The target is an adenylyltransferase/cytidyltransferase family protein from an unclassified Desulfovibrio.

Target sequence (residues cited without a prefix): MRIAMYPGTFDPLTNGHLSLIRRGCEVFDQIIVAVADNTPKRPLFSHEERVNMAREALKDEPRACVEPFSGLTVEYAAQRGAC

Starting antibody Fv (heavy chain H:, light chain L:, each numbered sequentially): VH: QVQLQESGPGLVKPSETLSLTCTVSGGSISNGIYEWGWIRQPPGKGLEWIGSISADGSTDYNPSLKSRVTISVDTSKNQFSLKMNSMTAADTAVYYCARAVLIIFDDPRLLVQAYFAYWGQGTLVTVSS VL: QSALTQPPSVSGAPGQRVAISCTGSSANIGAGYSVHWYQQLPRTAPKLLIYGSDQRHSGVPDRFSGSQSGTSASLVITGLQPEDEADYFCQSTDSSTGAPVFGTGTKVTVL

A model of the two together, with the target as the first chain:
């Protein structure tokens, strides 16, 4: 089982992001979509809103998981997100 | 906390085979999120990636070394290993094992890449007659 | 050539700013691959500083920053400290093989 991380702000997750995630799922068994809490720019949506919107957008893609990460590292999200 | 520790002989004769083992503790090598790599550094010089292995045994090797390198994994012992044939003086280096994360960034080309967040302490291997 | 080119050494006084270049080609950084940075203190293993060209690893002070443009990348250390005296390596990816490739290394000396 091979898993890749995809970190980003996702404010919100776009069709371009979805296309990349689906293509990644053809190469990896799973993609962990890691939603950043801390960004250099003020986001349009809260961290929780961005996570929820990403999960809704990916509800029909079982090879993708959405996990938050907050201030620590994307590796922490990876450890939590092996869905 | 995950820890990696290299073990094996510090002295190898020319033309012989190097055999090193990396023991992983504080975490499971079976975790599909990570890949496991070998990287070496000749004294006073830079770093060279040798190869990597995933938990399922899939390998990827530096093309310049591929003909004489074998990396293997033993998930029951939580270890992965390096064998390198036909050692020469040019292979004298500190050998590191390391844990890699596979990552993509927001780019339509789907550029898969790895970085190495955790490293073993390294073991010096000298090739001398 | 698979190695990324770095200056052999840079130096600065405490409190100053130093910058380390990492020069690649169209076959790696110029193909869109990120640059990761490692610090190696004397007689120790490398330690991740920056991943994805500009993201600091957990516990890395914000006086370390990274950037990428074209076929090159840069690591900047502001407020230089005596403990920053170390070797620094960049790393990218070769587009033809997918293999990690490291830079030649830069020794930072604190005067």

All structures and effects described here are computed by structure prediction, and none has been measured.

## Design 1: H:S54L

The swap H:S54L is strongly disfavored by the calculation. In the parent, the starting Fv, H:Ser54 lies in CDR-H2 and has no persistent contact with the target. With leucine there, the complex cannot be placed reliably. No lost contact explains this, although a larger, nonpolar side chain might disturb the neighboring loops.

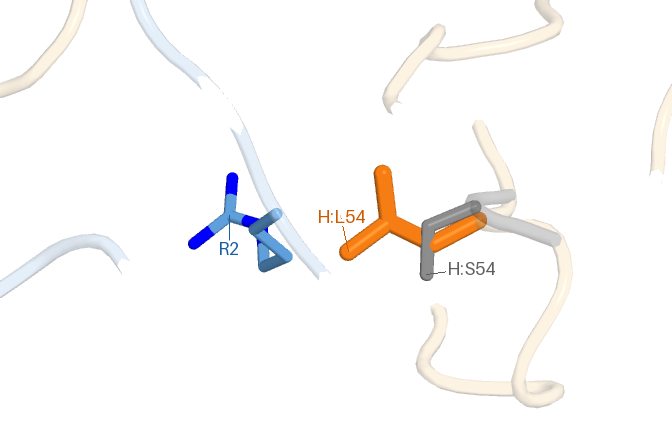
H:S54L overlaid on the parent's pose near Arg2, with the old side chain in gray, the new one in orange and target residues in blue. These views use one predicted model apiece and draw its polar contacts as dashes; only those that persist from model to model count as bonds in the text.

## Design 2: H:I103V

With H:I103V, predicted affinity rises. H:Ile103 in CDR-H3 rests against Met5 and Pro7 on a target strand. Valine retains only the Met5 contact, and the framework residue L:Tyr51 leaves Val74, so added contact cannot explain the gain. Valine keeps the β-branching that suits an extended backbone and, being one carbon smaller, may fit more easily. This design becomes the parent.

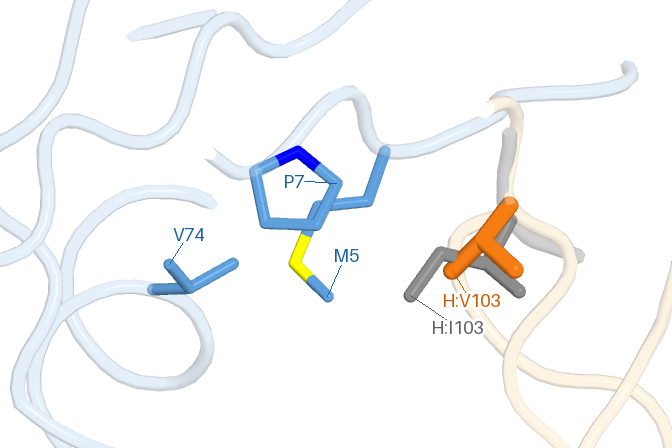
H:I103V shown with Met5, Pro7 and Val74.

## Design 3: H:V103F

H:V103F ranks worse than the parent. Phenylalanine contacts Met5 as valine does, but the Fv settles differently on the target and H:Ile33 separates from Ile32. The order of valine, then isoleucine or phenylalanine, suggests that this site has limited room for a hydrophobic side chain. Valine is retained.

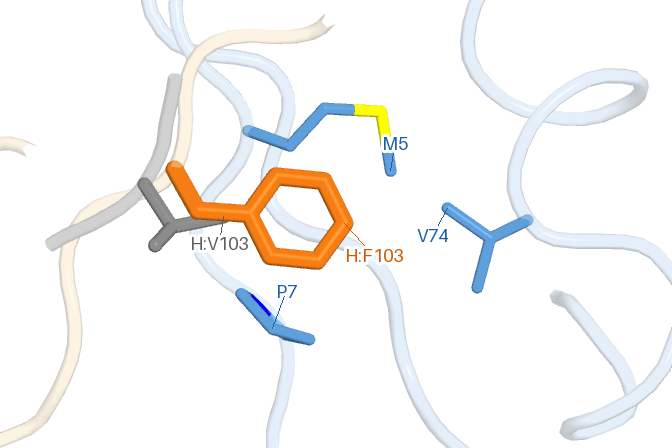
H:V103F beside Met5, Pro7 and Val74.

## Design 4: H:I104T

Predicted affinity falls sharply with H:I104T. H:Ile104 in CDR-H3 forms a main-chain hydrogen bond with Met5 and lays its side chain against Tyr6. Threonine preserves the hydrogen bond but loses the Tyr6 contact. Both residues are β-branched, so the penalty probably comes from putting a smaller, polar group where nonpolar surface is needed. The parent is unchanged.

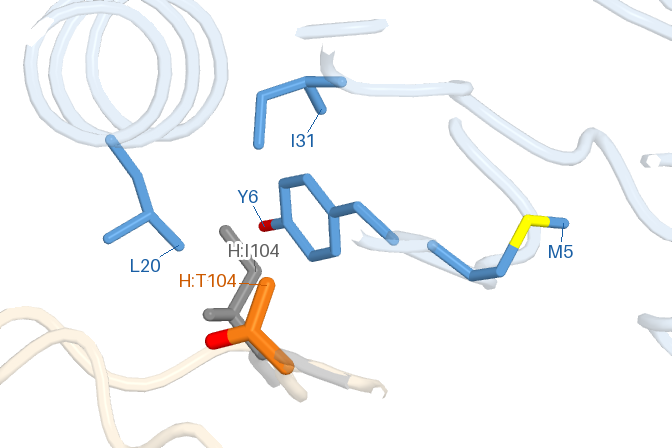
H:I104T among Met5, Tyr6, Leu20 and Ile31.

## Design 5: H:Y34V + H:I104L + H:D106W

The combination H:Y34V + H:I104L + H:D106W ranks far worse. In the parent, H:Tyr34 in CDR-H1 grazes Glu75, H:Ile104 engages Met5 and Tyr6, and H:Asp106 in CDR-H3 hydrogen-bonds to Tyr6. The variant has no dependable binding mode. Altering both Tyr6 partners is a plausible cause, but the swaps cannot be separated and none is kept.

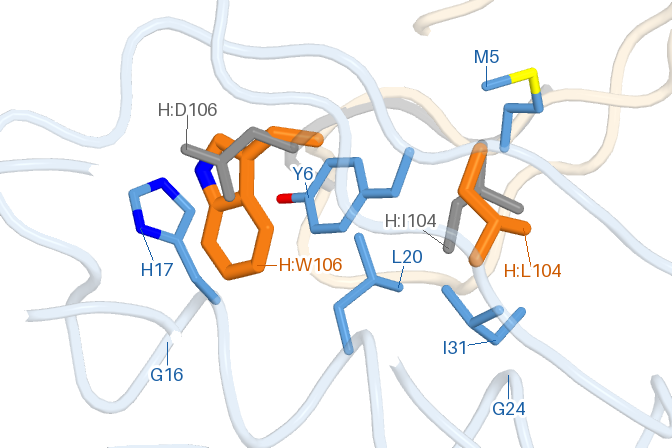
H:I104L and H:D106W, with target residues including Met5, Tyr6, His17 and Leu20.

## Design 6: H:I33L + H:L102E + H:D106V

The calculation heavily disfavors H:I33L + H:L102E + H:D106V. The original residues span the target's strands: H:Ile33 in CDR-H1 meets Ile3 and Ile32, H:Leu102 in CDR-H3 pairs its backbone with Met5, and H:Asp106 bonds to Tyr6. No trustworthy complex emerges after the swaps. Glutamate may bring a charge into nonpolar surroundings, and valine lacks the aspartate's hydrogen-bonding group, though no single swap can be blamed. All three are dropped.

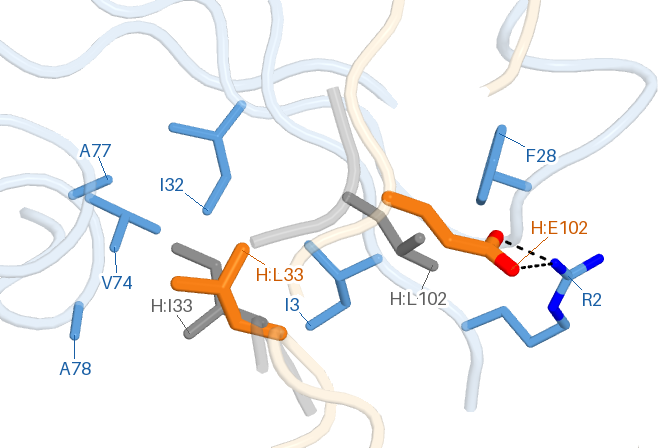
H:I33L and H:L102E near Arg2, Ile3, Phe28, Ile32 and Ala78.

## Design 7: H:D106L

H:D106L alone lowers predicted affinity steeply. Leucine resembles aspartate in shape but cannot accept the hydrogen bond from Tyr6, and the placement of the Fv becomes uncertain. Together with the tryptophan and valine variants, this suggests that the position needs a polar side chain. The parent keeps aspartate.

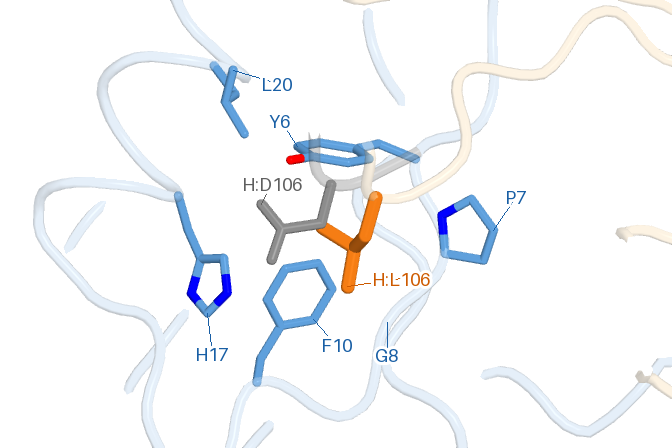
H:D106L shown with Tyr6, Pro7, Phe10, His17 and Leu20.

## Design 8: H:G26Y + H:Y34K

H:G26Y + H:Y34K ranks about level with the parent. Both original CDR-H1 residues only brush Glu75. H:Tyr26 finds no lasting partner, while H:Lys34 lightly touches Glu75 and Gln79 without forming a salt bridge. These positions appear peripheral in this pose, and the pair is not adopted.

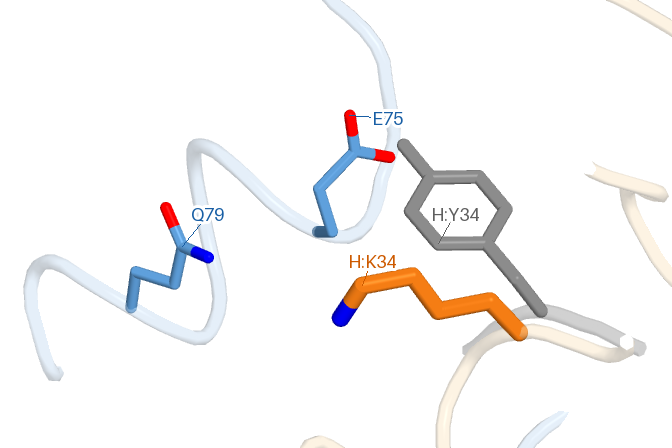
H:Y34K beside Glu75 and Gln79.

## Design 9: H:G32S

The calculation favors H:G32S. H:Gly32 in CDR-H1 has a marginal contact with Ile3, and serine extends this, still faintly, to Met1. So small a difference hardly explains the result. Replacing glycine may also restrict the loop's flexibility beside the start of the target strand. H:Ser32 is carried into the new parent.

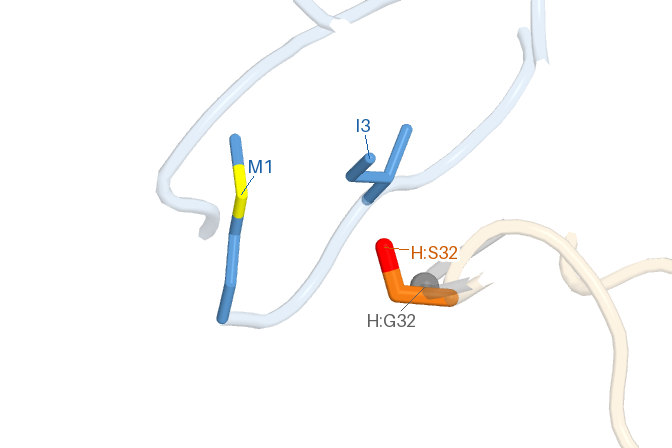
H:G32S next to Met1 and Ile3.

## Design 10: H:I104L + H:D106L + L:H57S

For H:I104L + H:D106L + L:H57S, predicted affinity falls a long way. H:Leu104 keeps the backbone bond to Met5 but trades Tyr6 for Ala4 and Phe28. H:Leu106 replaces the Tyr6 hydrogen bond with packing against Tyr6 and His17. In CDR-L2, L:Ser57 retains the histidine's backbone hydrogen bond with Asn38 and adds contact with Leu72. L:Arg56 also reaches Asn38, while H:Leu110 loses Leu20.

The new contacts do not rescue the design. H:D106L, already costly alone, could account for the result, leaving the other swaps unresolved. The parent stands.

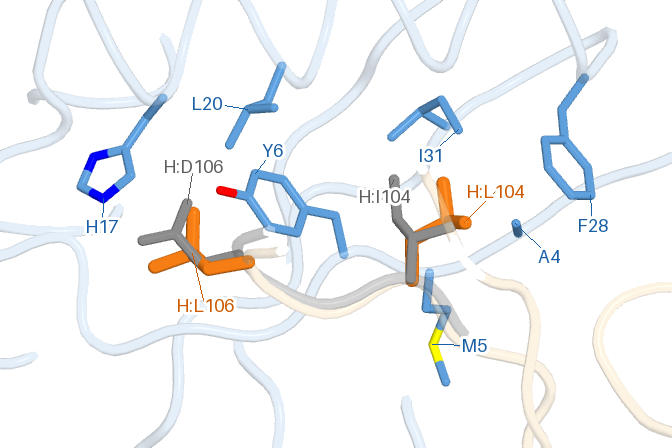
H:I104L and H:D106L among Ala4, Met5, Tyr6, His17, Leu20 and Phe28.

## Design 11: H:I33T + H:D106S

H:I33T + H:D106S ranks worse. H:Thr33 gives up the isoleucine's contacts with Ile3 and Ile32 and lies against Ala78 instead. H:Ser106 maintains the hydrogen bond to Tyr6, which may be why the penalty is milder than with nonpolar residues there. The lost hydrophobic packing at H:33 is a likely contributor, but it is not isolated. Neither swap is retained.

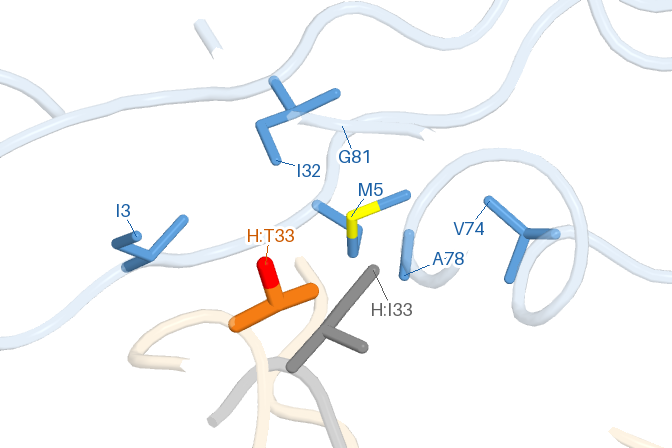
H:I33T with Ile3, Met5, Ile32, Val74 and Ala78.

## Design 12: H:V101I + H:P108T

Predicted affinity rises with the CDR-H3 pair H:V101I + H:P108T. H:Val101 contacts Met5, whereas the longer isoleucine meets Val74 on a helix. H:Thr108 keeps the proline's backbone hydrogen bond with Arg23. The Fv also repositions: H:Ser32 now sits firmly against Met1 and Ile3, and H:Glu35 forms a salt bridge with Arg2. Meanwhile, H:Asp106 loses its bond to Tyr6, and L:Tyr51 leaves Pro7 and Phe69. The gain may reflect this overall reseating, and both swaps enter the parent.

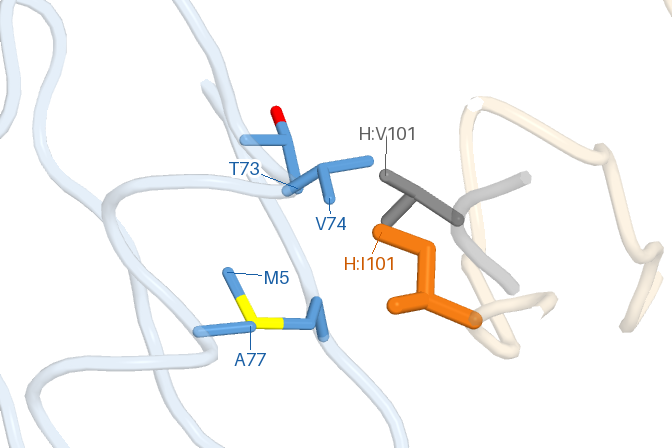
H:V101I near Met5, Thr73, Val74 and Ala77.

## Design 13: H:I101T + L:H57F + L:S58F

H:I101T + L:H57F + L:S58F is strongly disfavored by the calculation. H:Thr101 exchanges packing against Val74 for a hydrogen bond to Glu75. Neither CDR-L2 residue has a consistent contact in the parent; now L:Phe57 lies against Glu75 and L:Phe58 skims Thr73. H:Arg99 gains a salt bridge with Glu75, but H:Leu102 loses Phe28 and H:Thr108 loses Arg23. Contacts around Glu75 seem a poor exchange for those anchoring CDR-H3. The swaps share the result and are discarded.

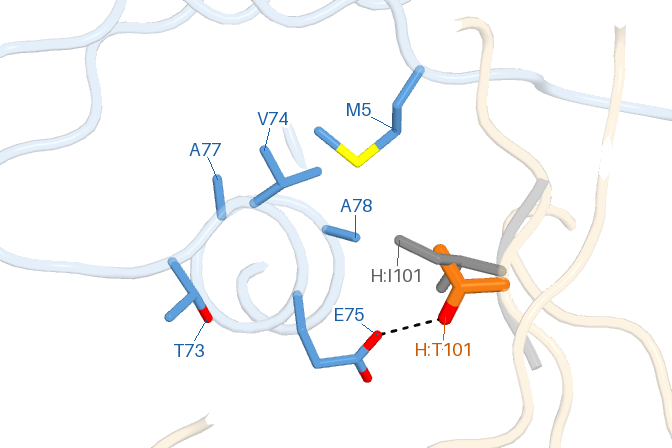
H:I101T with Met5, Val74, Glu75 and Ala78.

## Design 14: H:D106N + H:Y115I + H:Y118M

The CDR-H3 swaps H:D106N + H:Y115I + H:Y118M together rank better. H:Asn106, like the aspartate in this parent, only grazes Tyr6 and Leu20, and it stays polar while shedding the charge. H:Ile115 keeps the tyrosine's faint contact with Val74, and H:Met118 loses a similarly faint one with Glu75. The gains lie elsewhere, as H:Ile101 adds Met5 and H:Leu110 adds Val27. The effect may therefore be indirect, through better seating of the loop. All three are carried forward, with none individually credited.

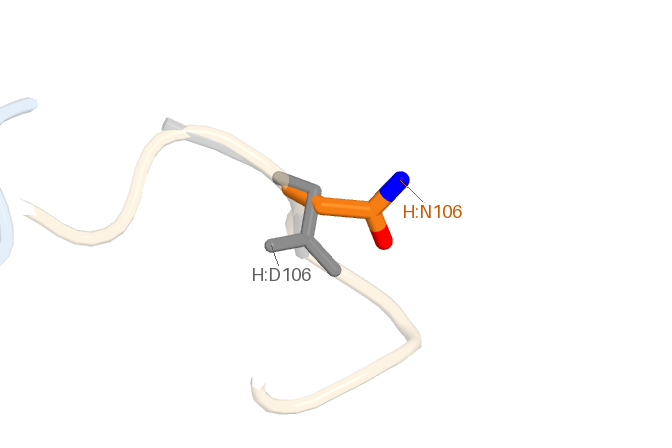
H:D106N, with no target residue near enough to be drawn.

## Design 15: H:S32V

H:S32V leaves predicted affinity essentially unchanged. Valine contacts Met1 and Ile3 just as serine does, and H:Tyr34 picks up Val74. The serine hydroxyl thus appears dispensable, with a small polar or nonpolar side chain serving equally well. Serine remains in the parent.

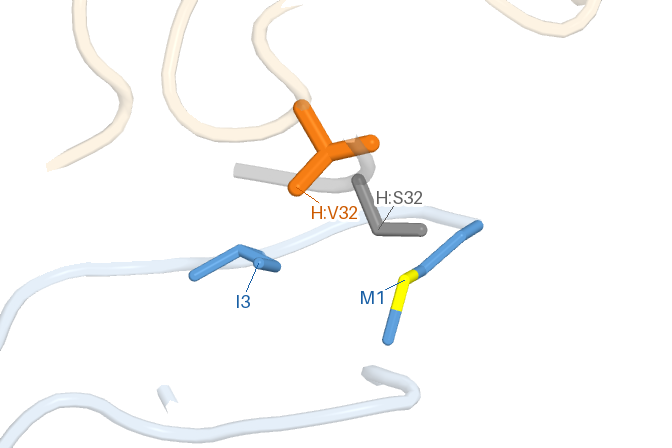
H:S32V beside Met1 and Ile3.

## Design 16: H:T108P + L:H57D

H:T108P + L:H57D ranks about the same as the parent. The restored proline keeps the Arg23 hydrogen bond, as expected for a backbone interaction. L:His57, which in this parent touches and hydrogen-bonds to Glu75, gives way to an aspartate that contacts Gly71 and Leu72 and bonds to the Leu72 backbone. H:Tyr34 gains a bond to the Tyr76 backbone, and H:Asn106 packs with and bonds to Tyr6. Against this, H:Ser32 loses Ile3, H:Glu35 loses Arg2 and H:Leu102 loses Ala4. The changes appear to offset one another, and the parent is kept.

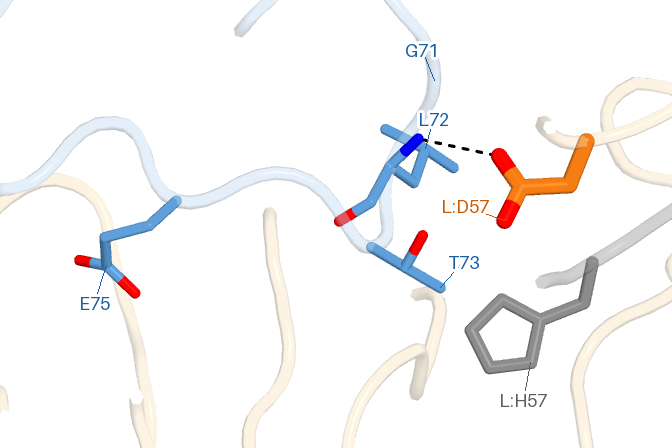
L:H57D with Gly71, Leu72, Thr73 and Glu75.

## Final design and target preferences

Design 14 is the best overall, ranking far above the starting Fv with a confidently predicted interface. It carries H:G32S + H:V101I + H:I103V + H:D106N + H:P108T + H:Y115I + H:Y118M.

Final sequence: VH: QVQLQESGPGLVKPSETLSLTCTVSGGSISNSIYEWGWIRQPPGKGLEWIGSISADGSTDYNPSLKSRVTISVDTSKNQFSLKMNSMTAADTAVYYCARAILVIFNDTRLLVQAIFAMWGQGTLVTVSS VL: QSALTQPPSVSGAPGQRVAISCTGSSANIGAGYSVHWYQQLPRTAPKLLIYGSDQRHSGVPDRFSGSQSGTSASLVITGLQPEDEADYFCQSTDSSTGAPVFGTGTKVTVL

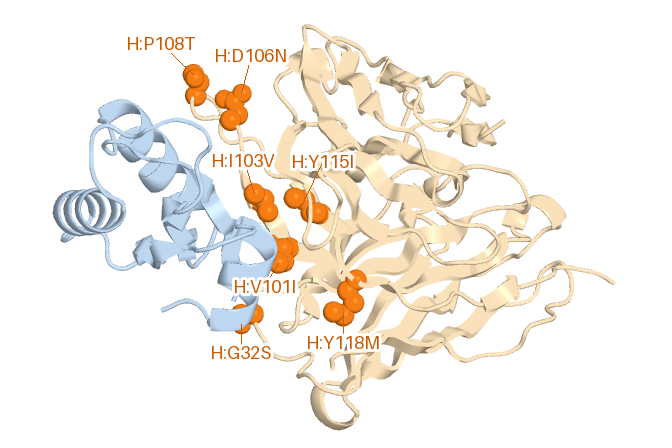
The final complex, with the target in pale blue, the binder in pale orange and side chains that differ from the start as orange spheres.

The predictions favor a hydrophobic CDR-H3 running along the target strand from Ala4 to Pro7, with H:Leu102 and H:Ile104 bonded to the Met5 backbone. They prefer isoleucine at H:104 against Tyr6 and compact valine at H:103 beside Pro7. Further nonpolar contact comes from H:Ile101 with Met5 and Val74, H:Phe105 with Pro7, H:Leu102 and H:Val112 with Phe28, and H:Leu110 with the helix bearing Leu20, Gly24 and Val27. The last three binder positions named, apart from H:102, and H:105 were never varied.

Around this core, the calculation favors a small side chain over glycine at H:32 and a polar residue at H:106, while H:Ile33 covers Ile32 and Ala78. The modelled polar links include H:Glu35 to Arg2, H:Asp56 to the Met1 backbone, H:Asp107 to Tyr6, and H:108 to Arg23 through a backbone bond that proline or threonine supports. L:Tyr51, L:His57 and L:Ser58 cover Leu72 to Glu75.

The predictions argue against leucine at H:54, phenylalanine at H:103, threonine at H:104 and nonpolar residues at H:106. Less conclusively, since these were tried only in combination, they also disfavor polar replacements at H:33, H:101 and H:102.